# Designing a minibinder for the DUF4440 domain-containing protein of Mariprofundus erugo

Target sequence: MRCFNRLVRLLAASLILASLLNSCGDHDKSDINTILDARDRAVSEHDILAYHELLAPGYQDRGETEAALVIRINKLFEQFDEITMTSDNRIIRLQDENHALCEQNYRLRVRADKSWREMYQREQISLTRTPAGWRISGGL

Starting binder: MKITLSELREELREIREEVEEELEEIEDLENLQTIRFIFYNEEGEVDYAVEVYKNTPKGQEQARKLMELMNSLVEEDE

The two are predicted to dock like this:
């Protein structure tokens, strides 16, 4: 009798703790999904200001700074009349309270004349929690 | 840049051929990362598809060339 009640309490406490941990991770992953979906929209809408707002302060990737990235992306927006960006096969890994990695495939479809063209690849995106929320810190 | 459809297809064929030659020389196939490019005809059907290896210096150069072709204006050549 007493052993059973202690087991039930221990199992209940473990389930509650696991539930709380999953809930915290689910919220962070949901926020990161929102940021990554907003990136797809910003590119598809040619919205360089919305794109820039998704970047963490101090963004850098292999020597490319935030400013250089924004210039490069704006050149993409200028090159094509229509752009569609979509993502799939997204995997989000929380590395710690303030850092995450996303692996995903992305498809970029563009049109500069009468015909569509497409690029498809897998990418790794770094994200960092900032005072404003999760933001992209590398990998673009 | 302006190029005819025949010229575009020839450029794509040459890049694919270079990729096939590069693959024969690669010993670590498990770490290959690719970028797939697809060029559609005016009917929306796949006209040409090319995959290049983004994790090699040669593949990065090929990807840059393919990005330039994606930005090309295609003229009728017949």
């Amino acid at each position: 009798m007493r052993c059973f009640n202690r087991l039930v309490r221990l199992l209940a406490a473990s389930l509650i703790l696991a539930s709380l941990l999953n809930s915290c991770g689910d919220h962070d992953k949901s926020d990161i999904n929102t940021i990554l979906d907003a990136r797809d929209r910003a590119v598809s809408e040619h919205d360089i200001l919305a794109y820039h707002e998704l970047l963490a302060p101090g963004y850098q990737d292999r020597g490319e700074t935030e400013a250089a990235l924004v210039i490069r992306i704006n050149k993409l927006f200028e090159q094509f009349d229509e752009i569609t960006m979509t993502s799939d096969n997204r995997i989000i890994r929380l590395q710690d309270e303030n850092h995450a990695l996303c692996e995903q495939n992305y498809r970029l479809r563009v049109r500069a004349d009468k015909s569509w063209r497409e690029m498809y690849q897998r990418e790794q995106i770094s994200l960092t929690r900032t005072p404003a929320g999760w933001r992209i810190s590398g990998g673009l | 840049m302006k190029i005819t459809l025949s010229e575009l297809r020839e450029e794509l064929r040459e890049i694919r051929e270079e990729v096939e030659e590069e693959l024969e020389e690669i010993e670590d196939l498990e770490n290959l990362q690719t970028i797939r490019f697809i060029f559609y005809n005016e009917e929306g059907e796949v006209d040409y598809a090319v995959e290049v290896y983004k994790n090699t210096p040669k593949g990065q150069e090929q990807a840059r060339k393919l990005m330039e072709l994606m930005n090309s204006l295609v003229e009728e050549d017949e």

All structures and outcomes here are computed: a model judges each variant, and nothing is measured.

## Arginine 36 to leucine, phenylalanine 39 to glutamine, methionine 67 to leucine

How do these binder swaps compare with the starting design, our initial baseline?

Prediction: Computed binding falls sharply. The model cannot place the variant reliably, so no single swap can be blamed. In the baseline, binder Arg36 lies against target Tyr120, and binder Met67 against target Met119.

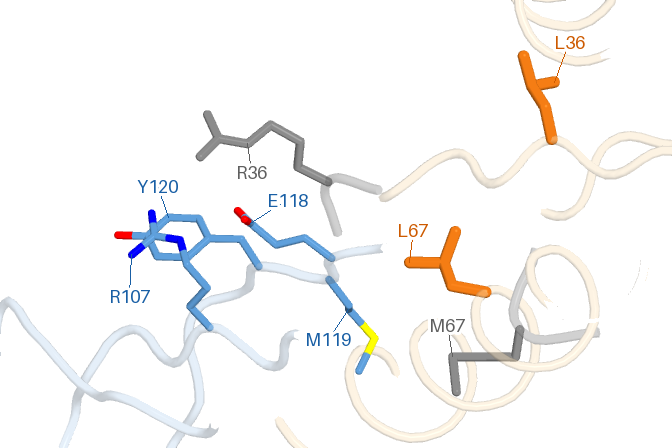
Arginine 36 and methionine 67 to leucine, overlaid on the baseline pose near target Tyr120 and Met119, with old side chains gray, new ones orange and target residues blue. Here and below, any dashes link polar atoms that lie close in one sampled model; the text counts only contacts that most of the models share.

## Arginine 36 to asparagine, serine 72 to aspartate

What do these strand and loop swaps do?

Prediction: They are strongly deleterious in the model. Binder Asn36 keeps its backbone hydrogen bond with target Tyr120 but loses the packing. Despite new contacts nearby, binder positions 69, 70 and 72 lose their backbone bonds to target Arg117, a plausible cost.

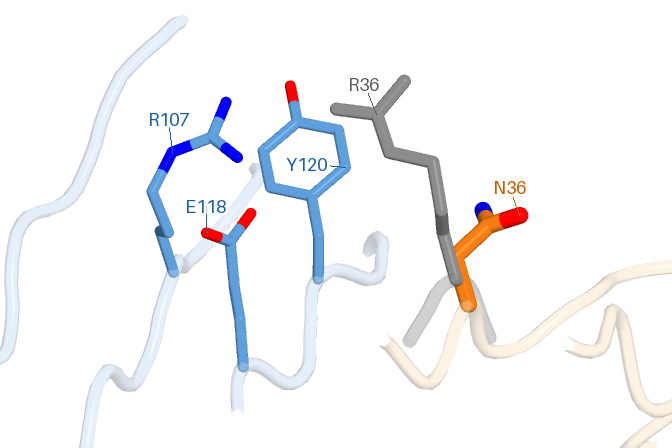
Arginine 36 to asparagine, near target Arg107 and Tyr120.

## Phenylalanine 37 to methionine, isoleucine 38 to threonine, lysine 54 to glutamate

How does this trio fare?

Prediction: Affinity is expected to drop. Binder Met37 still meets target Met119, but the smaller Thr38 stops packing against target Glu118. Binder Glu54 holds target Gln121 yet loses the bond to Arg122's backbone, perhaps because a carboxylate cannot donate hydrogen bonds as lysine does.

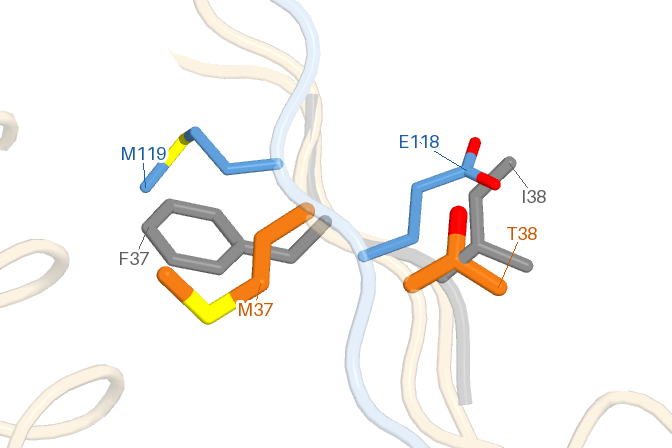
Isoleucine 38 to threonine and phenylalanine 37 to methionine, by target Glu118 and Met119.

## Phenylalanine 37 to tryptophan, glutamate 42 to valine, leucine 69 to isoleucine

What follows from these hydrophobic replacements?

Prediction: A large predicted loss follows, with no dependable pose. Binder Trp37 may be too bulky against target Met119, though the swaps at 42 and 69 also alter residues that meet the target, at Lys114 and Arg117.

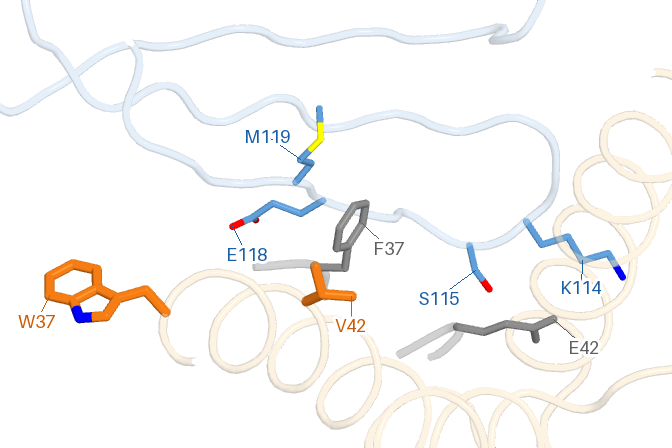
Phenylalanine 37 to tryptophan and glutamate 42 to valine, overlaid on the baseline pose near target Met119 and Lys114.

## Isoleucine 38 to threonine, leucine 66 to isoleucine, leucine 73 to proline

How does threonine 38 fare in different company?

Prediction: The variant is predicted to be beneficial and becomes the baseline. Binder Thr38 retains only its backbone bond with target Glu118, Ile66 makes no lasting contact, and Pro73 just grazes target Asp113. These contacts do not explain the gain.

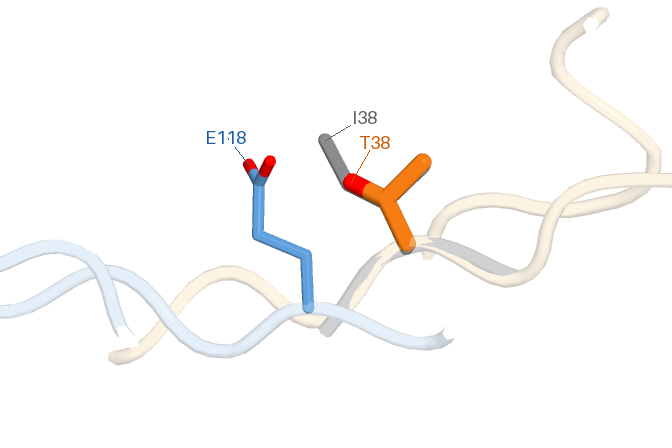
Isoleucine 38 to threonine, beside target Glu118.

## Isoleucine 35 to threonine, asparagine 41 to aspartate, valine 74 to isoleucine

Does computed binding change?

Prediction: It goes down. Binder Thr35 still packs against target Met119 and Gln121 and adds a hydrogen bond to Gln121, while binder Lys54 loses its own, possibly through competition. Binder Asp41 and Ile74 remain peripheral.

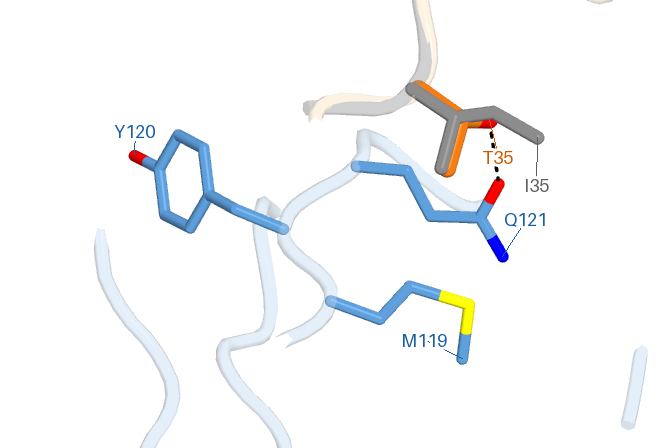
Isoleucine 35 to threonine, near target Met119 and Gln121.

## Threonine 34 to lysine, isoleucine 35 to valine, tyrosine 40 to arginine

What does added positive charge do along this strand?

Prediction: The variant is far less likely to bind, by the model. Binder Arg40 forms a salt bridge with target Glu118 but gives up tyrosine's packing on Trp116. Binder Arg36 also slips off target Tyr120, so lost contact with aromatic rings may outweigh the charge pair.

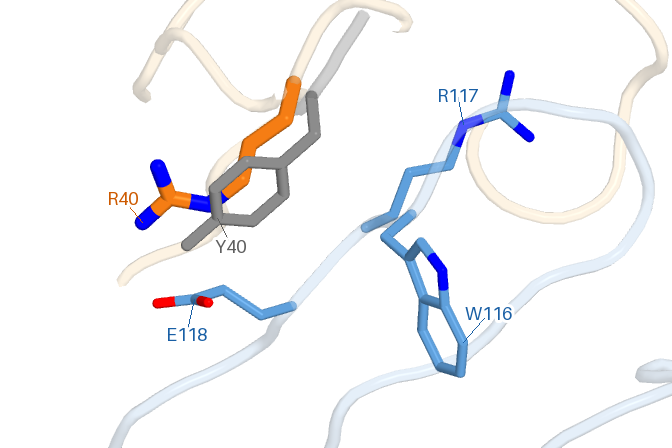
Tyrosine 40 to arginine, near target Trp116 and Glu118.

## Arginine 36 to histidine, asparagine 71 to proline

How do these ring-shaped side chains fare?

Prediction: They bring a predicted gain and join the baseline. Binder His36 keeps its packing and backbone bond with target Tyr120 while removing a positive charge near Arg107. In the loop, binder Pro71 settles against target Gln79 and Phe80, and Met70 also reaches Phe80. Charge relief and added packing could both contribute.

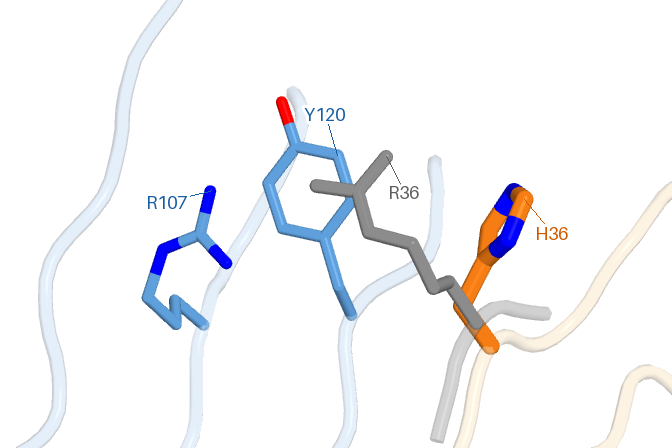
Arginine 36 to histidine, near target Arg107 and Tyr120.

## Phenylalanine 39 to histidine, valine 74 to isoleucine

What comes of these strand swaps?

Prediction: Computed binding drops steeply. Binder His39 trades packing on target Arg117 for a hydrogen bond to Ser115, and Ile74 does the reverse. Binder Phe37 leaves target Met119 and Met70 leaves target Phe80, suggesting that the hydrophobic packing is unsettled.

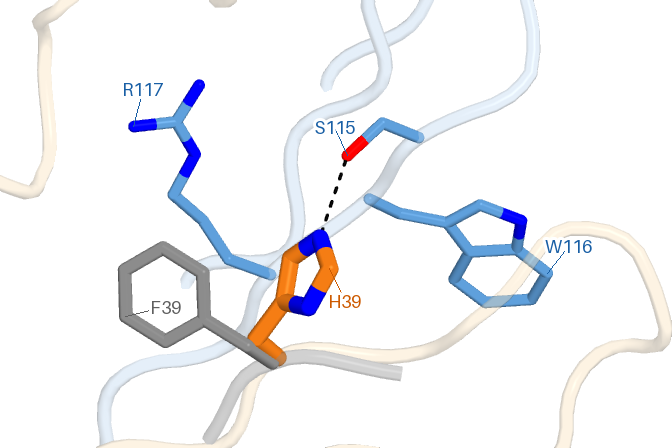
Phenylalanine 39 to histidine, near target Ser115 and Arg117.

## Isoleucine 35 to tyrosine, serine 72 to tryptophan

What is the effect of larger aromatics here?

Prediction: They are expected to reduce affinity greatly. Binder Tyr35 still packs against target Met119 and Gln121, and Trp72 keeps the backbone bond to target Arg117. The unchanged contacts leave the loss unexplained.

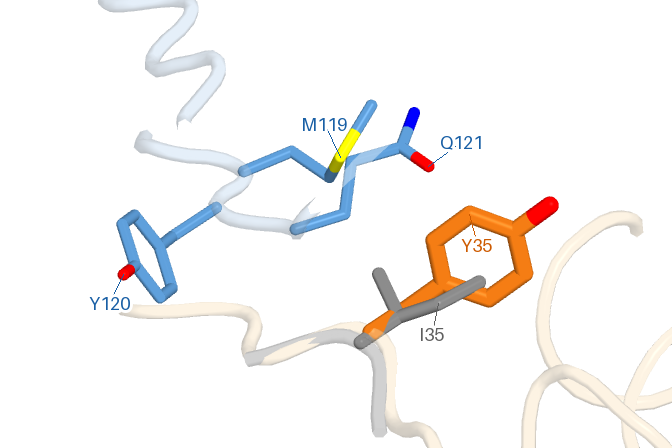
Isoleucine 35 to tyrosine, near target Met119 and Gln121.

## Isoleucine 35 to leucine, tyrosine 40 to glutamate, proline 73 to leucine

Where does this variant stand?

Prediction: It is predicted to be neutral, and the baseline stays. Binder Glu40 keeps packing on target Trp116 and exchanges a hydrogen bond to Glu118 for a salt bridge with Arg109. Binder Leu35 preserves its contacts, while Leu73 shifts from target Asp113 to Ala112. The trades may cancel.

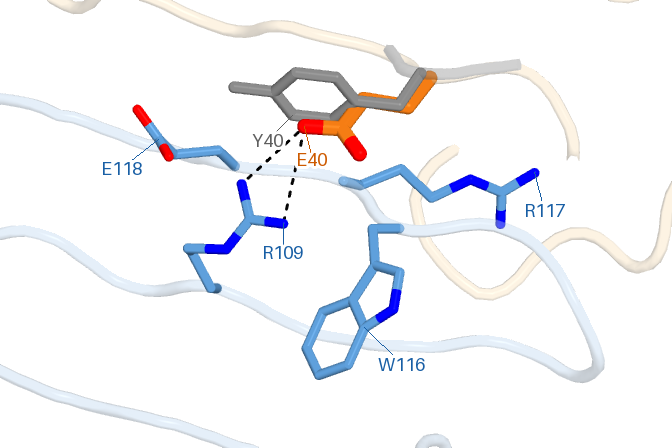
Tyrosine 40 to glutamate, near target Arg109 and Trp116.

## Histidine 36 to tryptophan, tyrosine 40 to arginine, valine 74 to glutamate

How does the model respond?

Prediction: It predicts a heavy loss and finds no trustworthy pose. Binder positions 36 and 40 pack on target Tyr120 and Trp116 in the baseline, and both change at once. Arg40 has now accompanied large losses twice, though never alone.

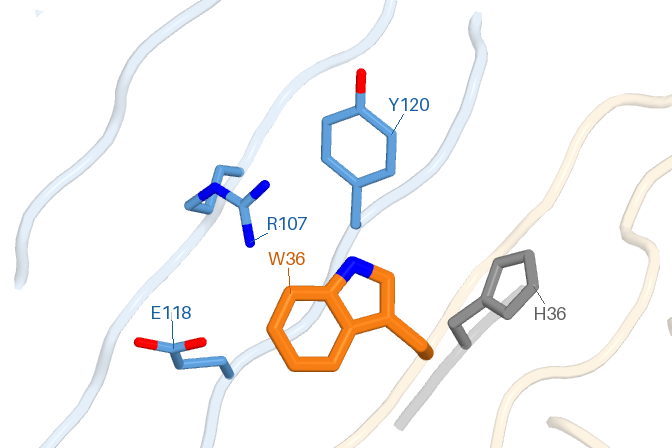
Histidine 36 to tryptophan, near target Arg107 and Tyr120.

## Threonine 38 to tyrosine, tyrosine 40 to tryptophan, proline 73 to serine

What happens with more bulk on the contact strand?

Prediction: The variant is strongly deleterious in the model, and its placement is uncertain. Binder positions 38 and 40 share a face of the strand, so larger rings might crowd each other beside target Glu118 and Trp116.

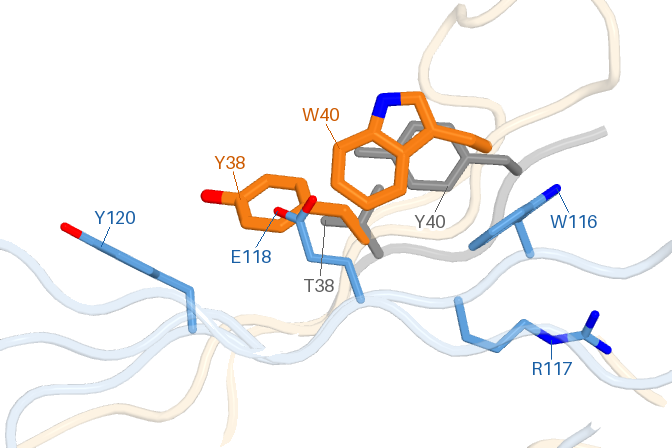
Tyrosine 40 to tryptophan and threonine 38 to tyrosine, overlaid on the baseline pose near target Trp116 and Glu118.

## Phenylalanine 39 to leucine, lysine 54 to tyrosine, serine 72 to histidine

How does this combination compare?

Prediction: Modelled binding goes far down. Binder Tyr54 loses lysine's hydrogen bonds to target Gln121 and Arg122, and Leu39 only brushes target Arg117. Binder Phe37 and Met70 again leave target Met119 and Phe80. Any of these losses could matter.

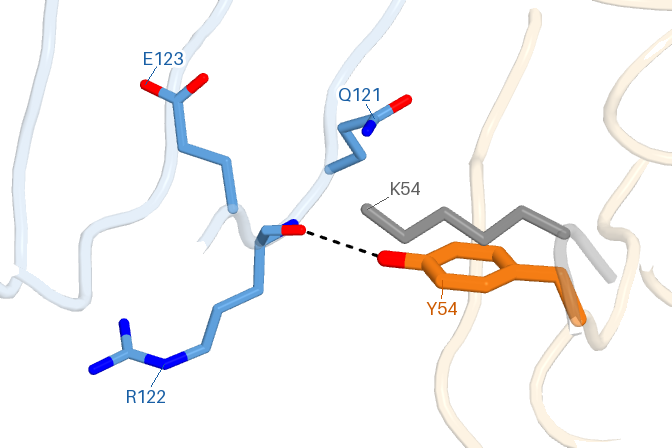
Lysine 54 to tyrosine, near target Gln121 and Arg122.

## Tyrosine 48 to phenylalanine, serine 72 to leucine, proline 73 to phenylalanine

What do these nonpolar replacements do?

Prediction: They are expected to enhance affinity and are carried into the baseline. Binder Phe73 covers target Ala112 as well as Asp113, Leu72 keeps the backbone bond to target Arg117, and Phe48 makes no stable contact. The broader packing may outweigh the hydrogen bonds lost to target Glu118 and Ser115, though no swap is isolated.

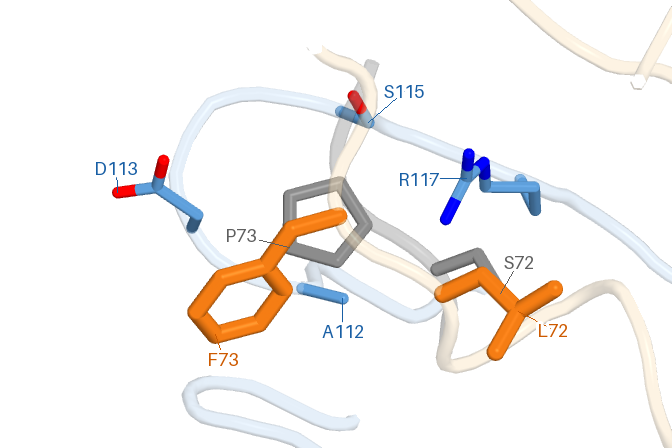
Proline 73 to phenylalanine and serine 72 to leucine, near target Ala112, Asp113 and Arg117.

## Tyrosine 40 to glutamine, methionine 70 to lysine, phenylalanine 73 to leucine

How does this set fare against the baseline?

Prediction: It is much less likely to bind, by the model, which settles on no clear pose. Binder Lys70 puts positive charge where methionine packs against target Phe80 and Arg117, a plausible mismatch. The other swaps also remove packing rings.

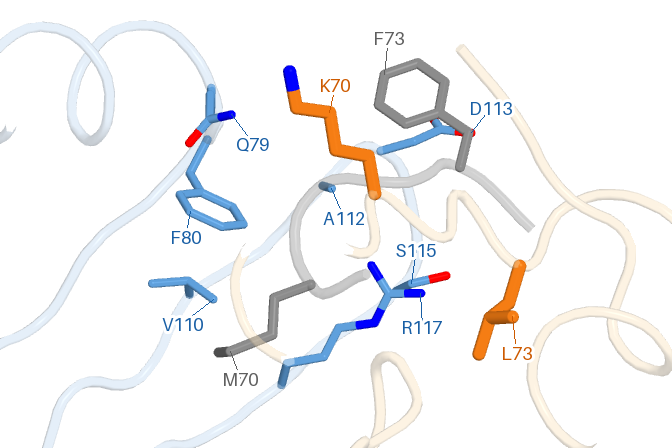
Methionine 70 to lysine and phenylalanine 73 to leucine, overlaid on the baseline pose near target Phe80, Ala112 and Arg117.

## Phenylalanine 39 to tyrosine, glutamate 42 to aspartate, methionine 67 to tyrosine

What results from these swaps?

Prediction: A large predicted loss results, despite added contacts. Binder Tyr39 extends to target Ser115, and helical Tyr67 packs on target Met119 and bonds to Gln121. Binder Met70, however, leaves target Phe80, as it does in each confidently posed variant that changes position 39, which may be the cost.

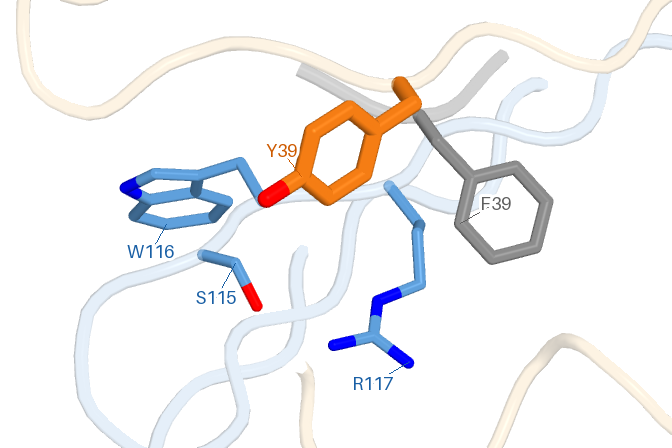
Phenylalanine 39 to tyrosine, near target Ser115 and Arg117.

## Leucine 8 to phenylalanine, methionine 67 to arginine

How do these helix swaps fare?

Prediction: Computed binding falls a long way. Binder Phe8 and Arg67 only skim target Arg117 and Met119, like the residues they replace, so the contacts offer no explanation.

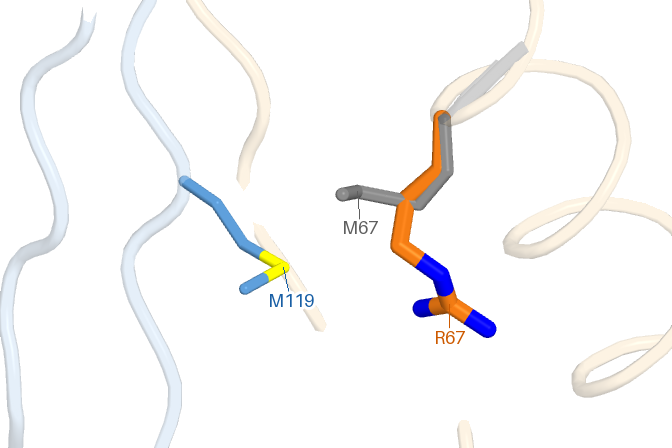
Methionine 67 to arginine, beside target Met119.

## What this target wants from a binder

The best design is predicted to bind far better than the start, with a confidently modelled interface. It carries His36, Thr38, Phe48, Ile66, Pro71, Leu72 and Phe73.

Final binder: MKITLSELREELREIREEVEEELEEIEDLENLQTIHFTFYNEEGEVDFAVEVYKNTPKGQEQARKIMELMPLFVEEDE

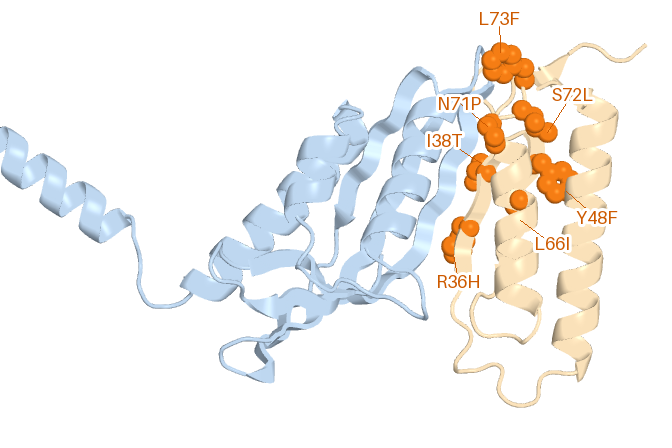
The final complex, with the target pale blue, the binder pale orange and changed side chains as orange spheres.

The predictions favor a binder strand whose positions 36, 38 and 40 pair through the backbone with target Tyr120, Glu118 and Trp116. Along it, they favor aliphatic 35 and Phe37 against target Met119, histidine at 36 against Tyr120, Phe39 against Arg117, and a side chain at 40, tyrosine or possibly glutamate, that packs on Trp116.

They also favor binder Lys54 bonding to target Gln121 and Arg122, and a nonpolar stretch at 70 to 73 that covers target Phe80, Ala112 and Asp113 while offering backbone bonds to Arg117.

They disfavor variants that introduce tryptophan, put positive charge at 40 or 70, or replace Phe39 or Met67. Because swaps always come in groups, each preference is an inference.